The starting design is a 78-residue minibinder whose two helices lie against a CHRD domain-containing protein from Phnomibacter. Every structure and binding effect described here is a prediction, and nothing has been measured.

Starting binder: SNEEIMKALEEELKEAVKKLLEKRLMIMDAIELAEENEGDEELVEILEDELEEYVKELEEIQAEIEKIMAEMEEVANQ

Target: MLRWRKYLSVALLGVLLVPSWNCKKAIENAQEDFVVSLITNNLWVITLYSENGTDQTALFNGYDFKFNKDLTVYGRIAGQPDAAGTWKGDAAAMTITSAFPNGPAPLSKLTGVWNITRTTLTSVKSTRTENGVVYNLDLQKK

Predicted complex (target, then binder):
């Protein structure tokens, strides 16, 4: 019926190569290098932000995000100084953890552990569940 | 030396893993496009044919990685 849906599992399972102990670190490093390069070589815009299904994407209109290899991230909007934050990817856990501890609203809403649910060459979809609230955050290359 | 051989194999492994991850993202691009266009049977069929090709290429890259890992094991056990 839905032939292409079976390929979703192939894409996800292809990373499940079971390395020998001697190779494990090299594979982990290659995965991290790939994730870091993908994220840091582009500017990103938020295409969806929601809390329990309530769409609040408009709060981020005009923002773009620059992720840097030194694990900083800048939320940028015309007419304001860049807002500094931190980020960390974990390719094995499929997470991106971000923090904007002194960021202006709305950027503080982006603080937390984001579970990546889908990635393409141009987009990332993620969720976070915290204190019973389900968040969705989608990013697209600018 | 065994150290030089291992370093070269590690670089080959890194490149092969990057190819694997890139192919996975191409698969995800095609899947999302098919999902967005489920009503267009011609486009979906084209995308499904591309996906079959990408999966074959993914399997080839996986075999390449397994071969590199086996070579690294051989060197590490000397």

The binder's first helix runs past the target's Ala30 and Phe34, across its Arg118 to Leu121 stretch and on to its Trp4. The second helix reaches from target Arg3 to Cys23.

What does A34K+E38F do? Binder Ala34 and Glu38 both rest against target Trp4, and Glu38 pairs with target Arg5. The predicted effect is negative. Neither replacement holds a steady contact, which suggests a looser fit around Trp4.

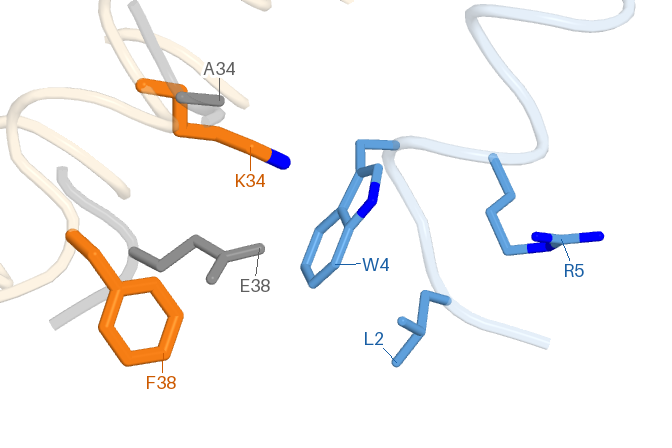
A34K+E38F near target Leu2, Trp4 and Arg5, with old side chains gray, new ones orange and target residues blue. Dashes in these pictures mark polar contacts in a single prediction; the text follows the consensus of the predictions, so the two can differ.

How does E32D+V44I fare? Binder Glu32 only grazes target Arg118 and nearby residues, while Val44 brushes target Trp4. This design outperforms the start in silico and becomes the running best. Asp32 forms a salt bridge with Arg118, whereas Ile44 stays marginal. The shorter acid may position its charge better, though neither mutation is tested alone.

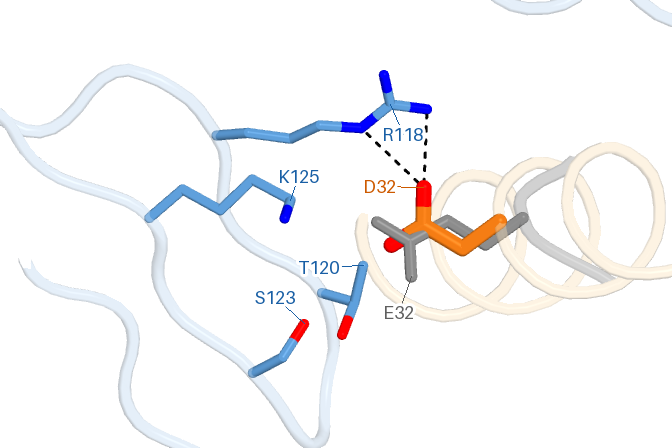
E32D beside target Arg118, Thr120, Ser123 and Lys125.

What about K18R+Q62D? Binder Lys18 and Gln62 skim target Phe34 and Val15, respectively. Predicted binding is about level, so the running best stays. Arg18 settles against Phe34 and Asp62 grazes target Gly14, to no clear net benefit.

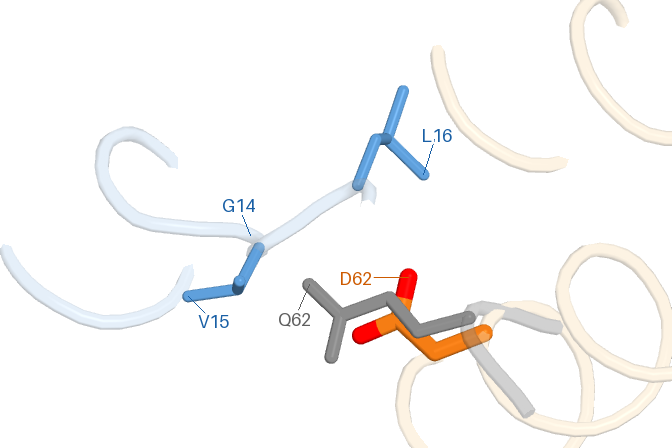
Q62D near target Gly14, Val15 and Leu16.

What follows from K18L+I44V+E73F? Binder Lys18 and Ile44 lightly touch target Phe34 and Trp4, and Glu73 hydrogen-bonds to target Ser20. The set is expected to hurt. Leu18 meets target Ala30 and Phe34, and Val44 meets Trp4, but Phe73 cannot keep the hydrogen bond, a loss that may outweigh the added packing.

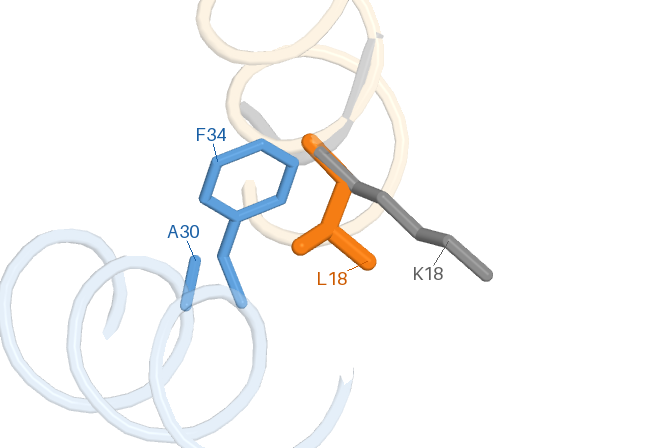
K18L beside target Ala30 and Phe34.

Does R24Q matter? Binder Arg24 sits loosely near target Ala11, Leu12 and Val15. The predicted effect is neutral, and the mutation is dropped. Gln24 rests on Ala11 and hydrogen-bonds to its backbone, so an added bond need not improve a design.

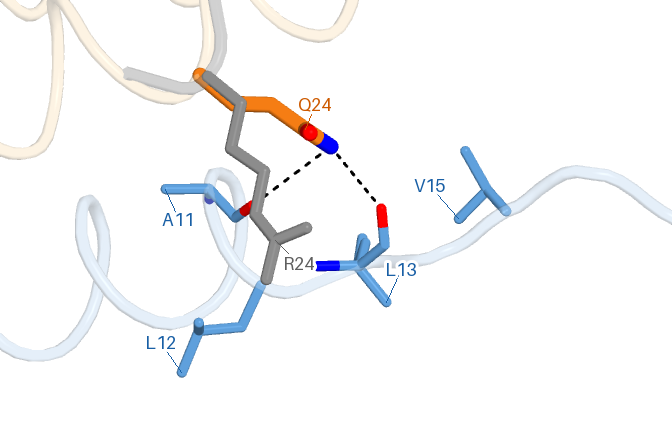
R24Q near target Ala11, Leu12 and Val15.

What happens with I31D+D32N? Binder Ile31 nestles among target Trp4, Tyr7 and Leu8, while Asp32 pairs with target Arg118. The design underperforms in silico. Asp31 takes up the salt bridge but leaves Tyr7, and Asn32 only hydrogen-bonds to Arg118. Placing a charge in a hydrophobic patch is a plausible cost.

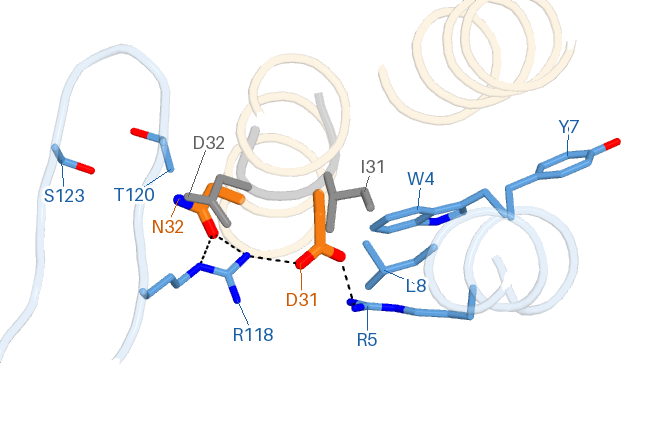
I31D+D32N among target Trp4, Tyr7, Leu8 and Arg118.

How does L13N+L21W+L25R compare? Binder Leu13 touches target Cys23 and Ile27, Leu21 touches target Gln31 and Phe34, and Leu25 spans Phe34 and target Thr119 to Leu121. These mutations are predicted to diminish binding sharply. The binder cannot be placed reliably, so its new contacts are unknown. Polar, bulky and charged replacements probably disrupt the hydrophobic center together.

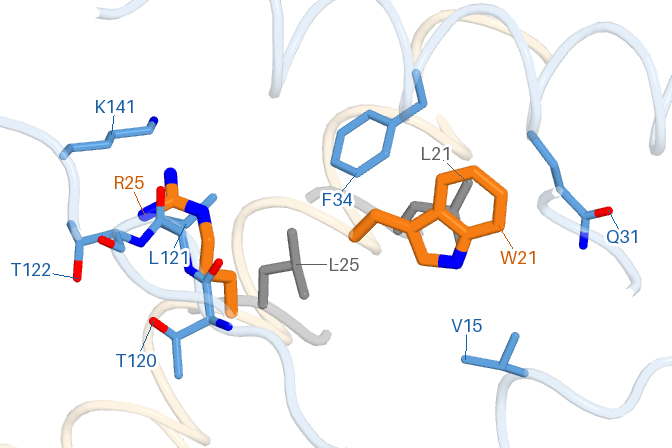
L21W+L25R laid onto the earlier design's pose, near target Gln31, Phe34 and Leu121.

And V17D+L21P? Binder Val17 lies against target Ala30, and Leu21 against target Gln31 and Phe34. The predicted effect is strongly negative, again without a trustworthy model of the complex. Aspartate is costly to bury and proline disrupts helices, so either could be responsible.

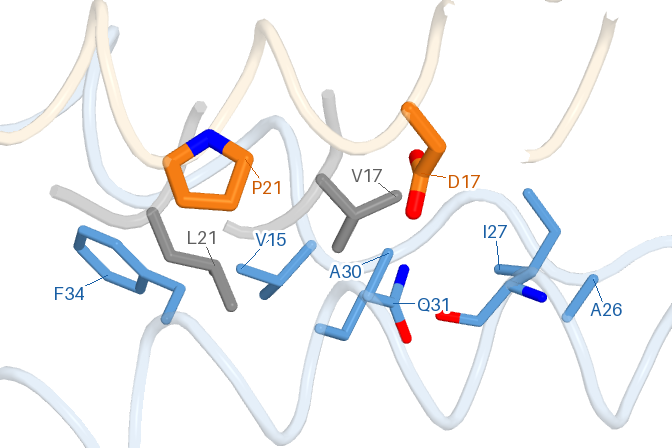
V17D+L21P with target Ala30, Gln31 and Phe34.

What does E22M change? Binder Glu22 leans on target Phe34. The mutation is predicted to boost binding and joins the running best. Met22 reaches both Phe34 and target Leu121, and a flexible nonpolar side chain likely suits this hydrophobic pair better than an acid does.

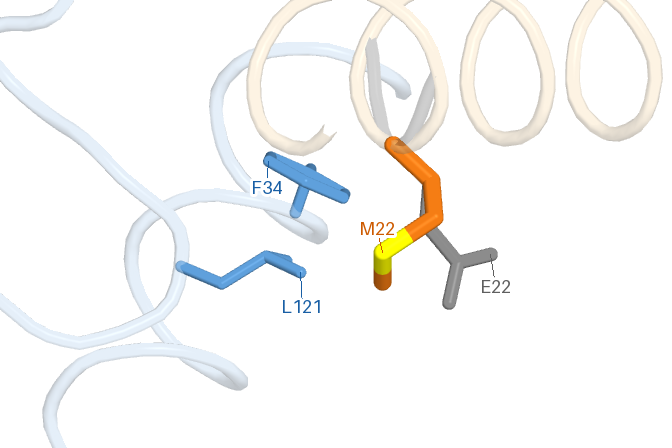
E22M beside target Phe34 and Leu121.

Where does E35W+E48Y lead? Binder Glu35 and Glu48 form salt bridges with target Arg118 and Arg3, respectively. The pair is expected to hurt. Both new rings contact target Trp4, and Tyr48 also meets target Arg3 and Tyr7. That packing apparently fails to repay the lost charge pairs, and other binder residues lose touch with Trp4.

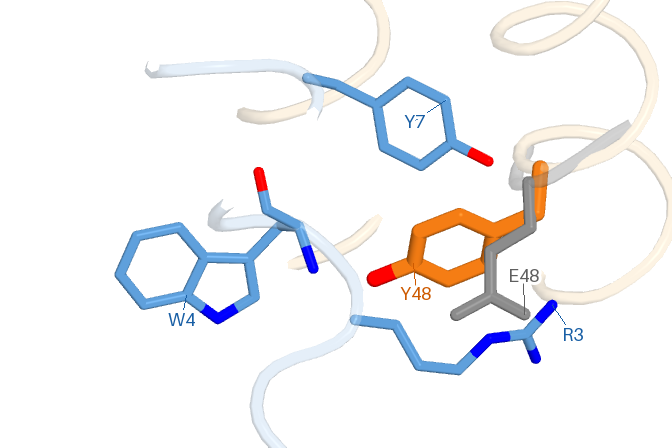
E48Y near target Arg3, Trp4 and Tyr7.

What comes of K18E+E38Q+E48K? Binder Lys18 now touches target Ala30, Glu38 meets target Trp4 and Arg5, and Glu48 pairs with target Arg3. In silico, this design underperforms the running best. Glu18 sits near the like-charged target Asp33, Gln38 loses steady contact, and Lys48 lies against Trp4. Poorer charge matching is the likely cause.

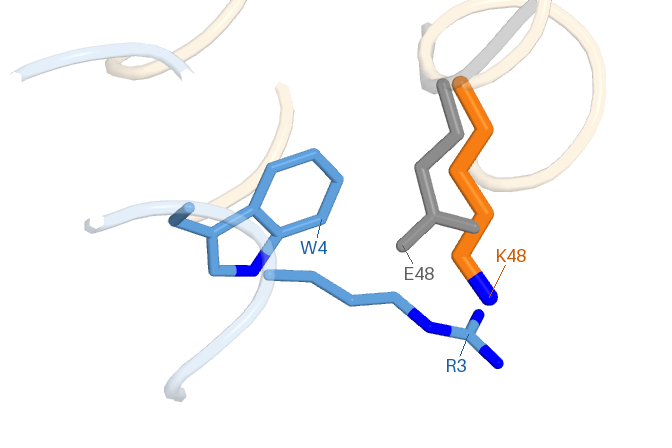
E48K beside target Arg3 and Trp4.

How does A34D+L51K+M69R do? Binder Ala34 contacts target Trp4, Leu51 target Tyr7, and Met69 target Pro19 and Cys23. The predicted effect is negative. Asp34 disengages, Lys51 shifts to Trp4, and Arg69 adds target Ser20. Charged side chains may be a poor match for these largely nonpolar spots.

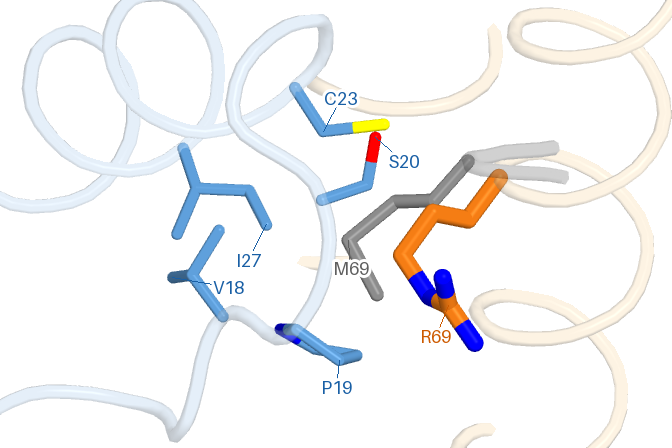
M69R near target Pro19, Ser20 and Cys23.

What about lengthening side chains with V17I+D29E+D32E? Binder Val17 touches target Ala30, Asp29 hydrogen-bonds to target Thr120 and the Leu121 backbone, and Asp32 pairs with target Arg118. The combination is predicted to diminish binding. Ile17 adds target Ile27, Glu29 trades its Thr120 bond for target Thr122, and Glu32 turns to target Ser123 and Lys125. The longer acids may overshoot more useful partners.

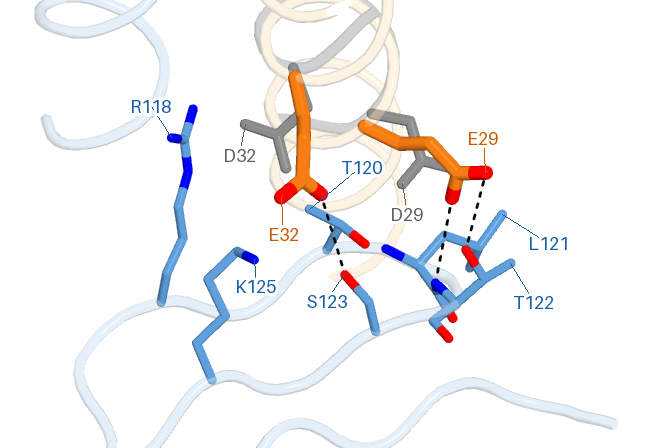
D29E+D32E along target Arg118, Thr120, Leu121, Thr122 and Lys125.

Does K7E make a difference? Binder Lys7 has no lasting contact with the target. Predicted binding is essentially unchanged, and the running best stands. Glu7 finds no partner either, presumably why the charge reversal is tolerated.

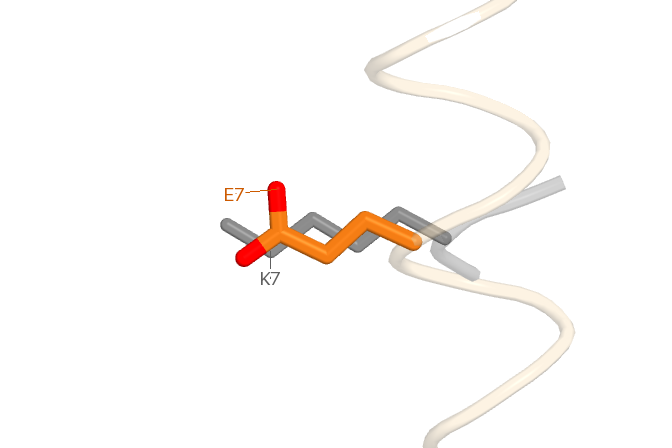
K7E, with no target residue close enough to draw.

What is the effect of L20H+L25Y+E48K? Binder Leu20 touches target Leu17, Leu25 fits among target Phe34, Leu38 and Thr119 to Leu121, and Glu48 pairs with target Arg3. The design underperforms by a wide margin in silico. His20 moves to target Gly14, Tyr25 loses Leu38, and Lys48 gives up the salt bridge. Poorer hydrophobic fit may compound the charge reversal.

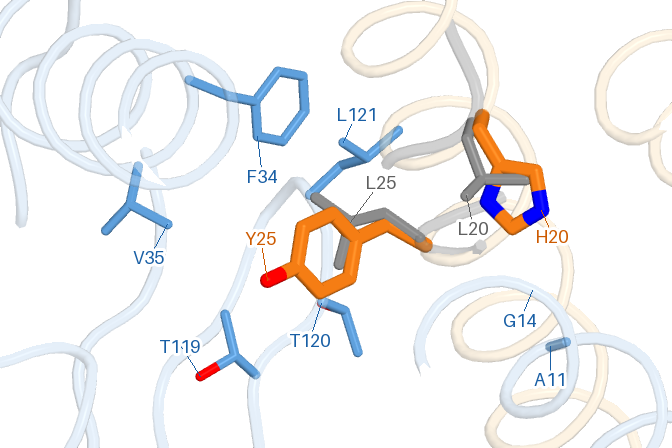
L20H+L25Y near target Gly14, Phe34, Thr120 and Leu121.

How does M22Y+M26E+E36Q turn out? Binder Met22 spans target Phe34 and Leu121, Met26 also touches Leu121, and Glu36 has no steady partner. The set is expected to help and is carried forward. Tyr22 keeps both contacts, Glu26 only grazes Leu121, and Gln36 remains free, while binder Lys18 gains a salt bridge to target Asp33. The aromatic ring or the new charge pair could contribute, but no single mutation can be credited.

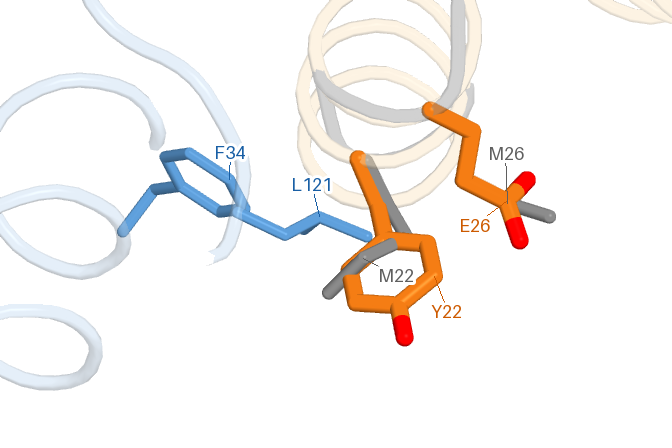
M22Y+M26E beside target Phe34 and Leu121.

This design is the overall best. It differs from the start by E22Y+M26E+E32D+E36Q+V44I, far outperforms it in silico, and has a confidently modelled interface.

Final binder: SNEEIMKALEEELKEAVKKLLYKRLEIMDAIDLAEQNEGDEELIEILEDELEEYVKELEEIQAEIEKIMAEMEEVANQ

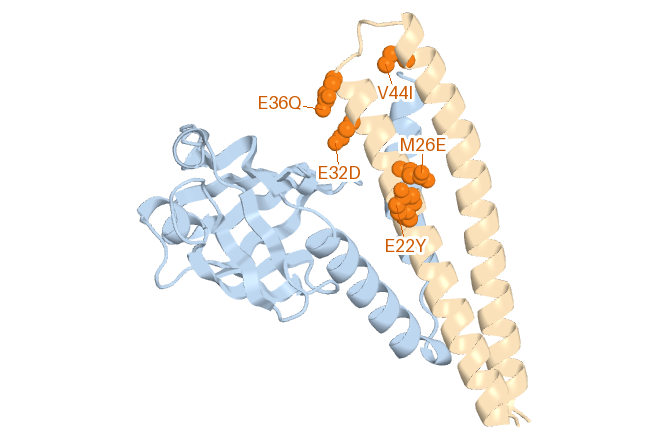
The final complex, with the target pale blue, the binder pale orange and side chains that differ from the start as orange spheres.

For this target, the predictions favor a hydrophobic stripe of binder Leu13, Val17, Leu21 and Leu25 along target Ile27, Ala30 and Phe34. Methionine or tyrosine at binder position 22 extends it across target Phe34 and Leu121. Around target Trp4 and Tyr7, they favor keeping the binder's nonpolar Ile31, Ala34 and Leu51.

They also favor well-placed acids: short aspartates at binder positions 29 and 32 for target Thr120 and Arg118, and glutamates at 35 and 48 for target Arg118 and Arg3. Most of these preferences are inferred from combined mutations. With that caution, the predictions argue against charge, proline or extra bulk at the stripe's leucines and valine, against an acid facing target Asp33, and against trading salt bridges for aromatic packing.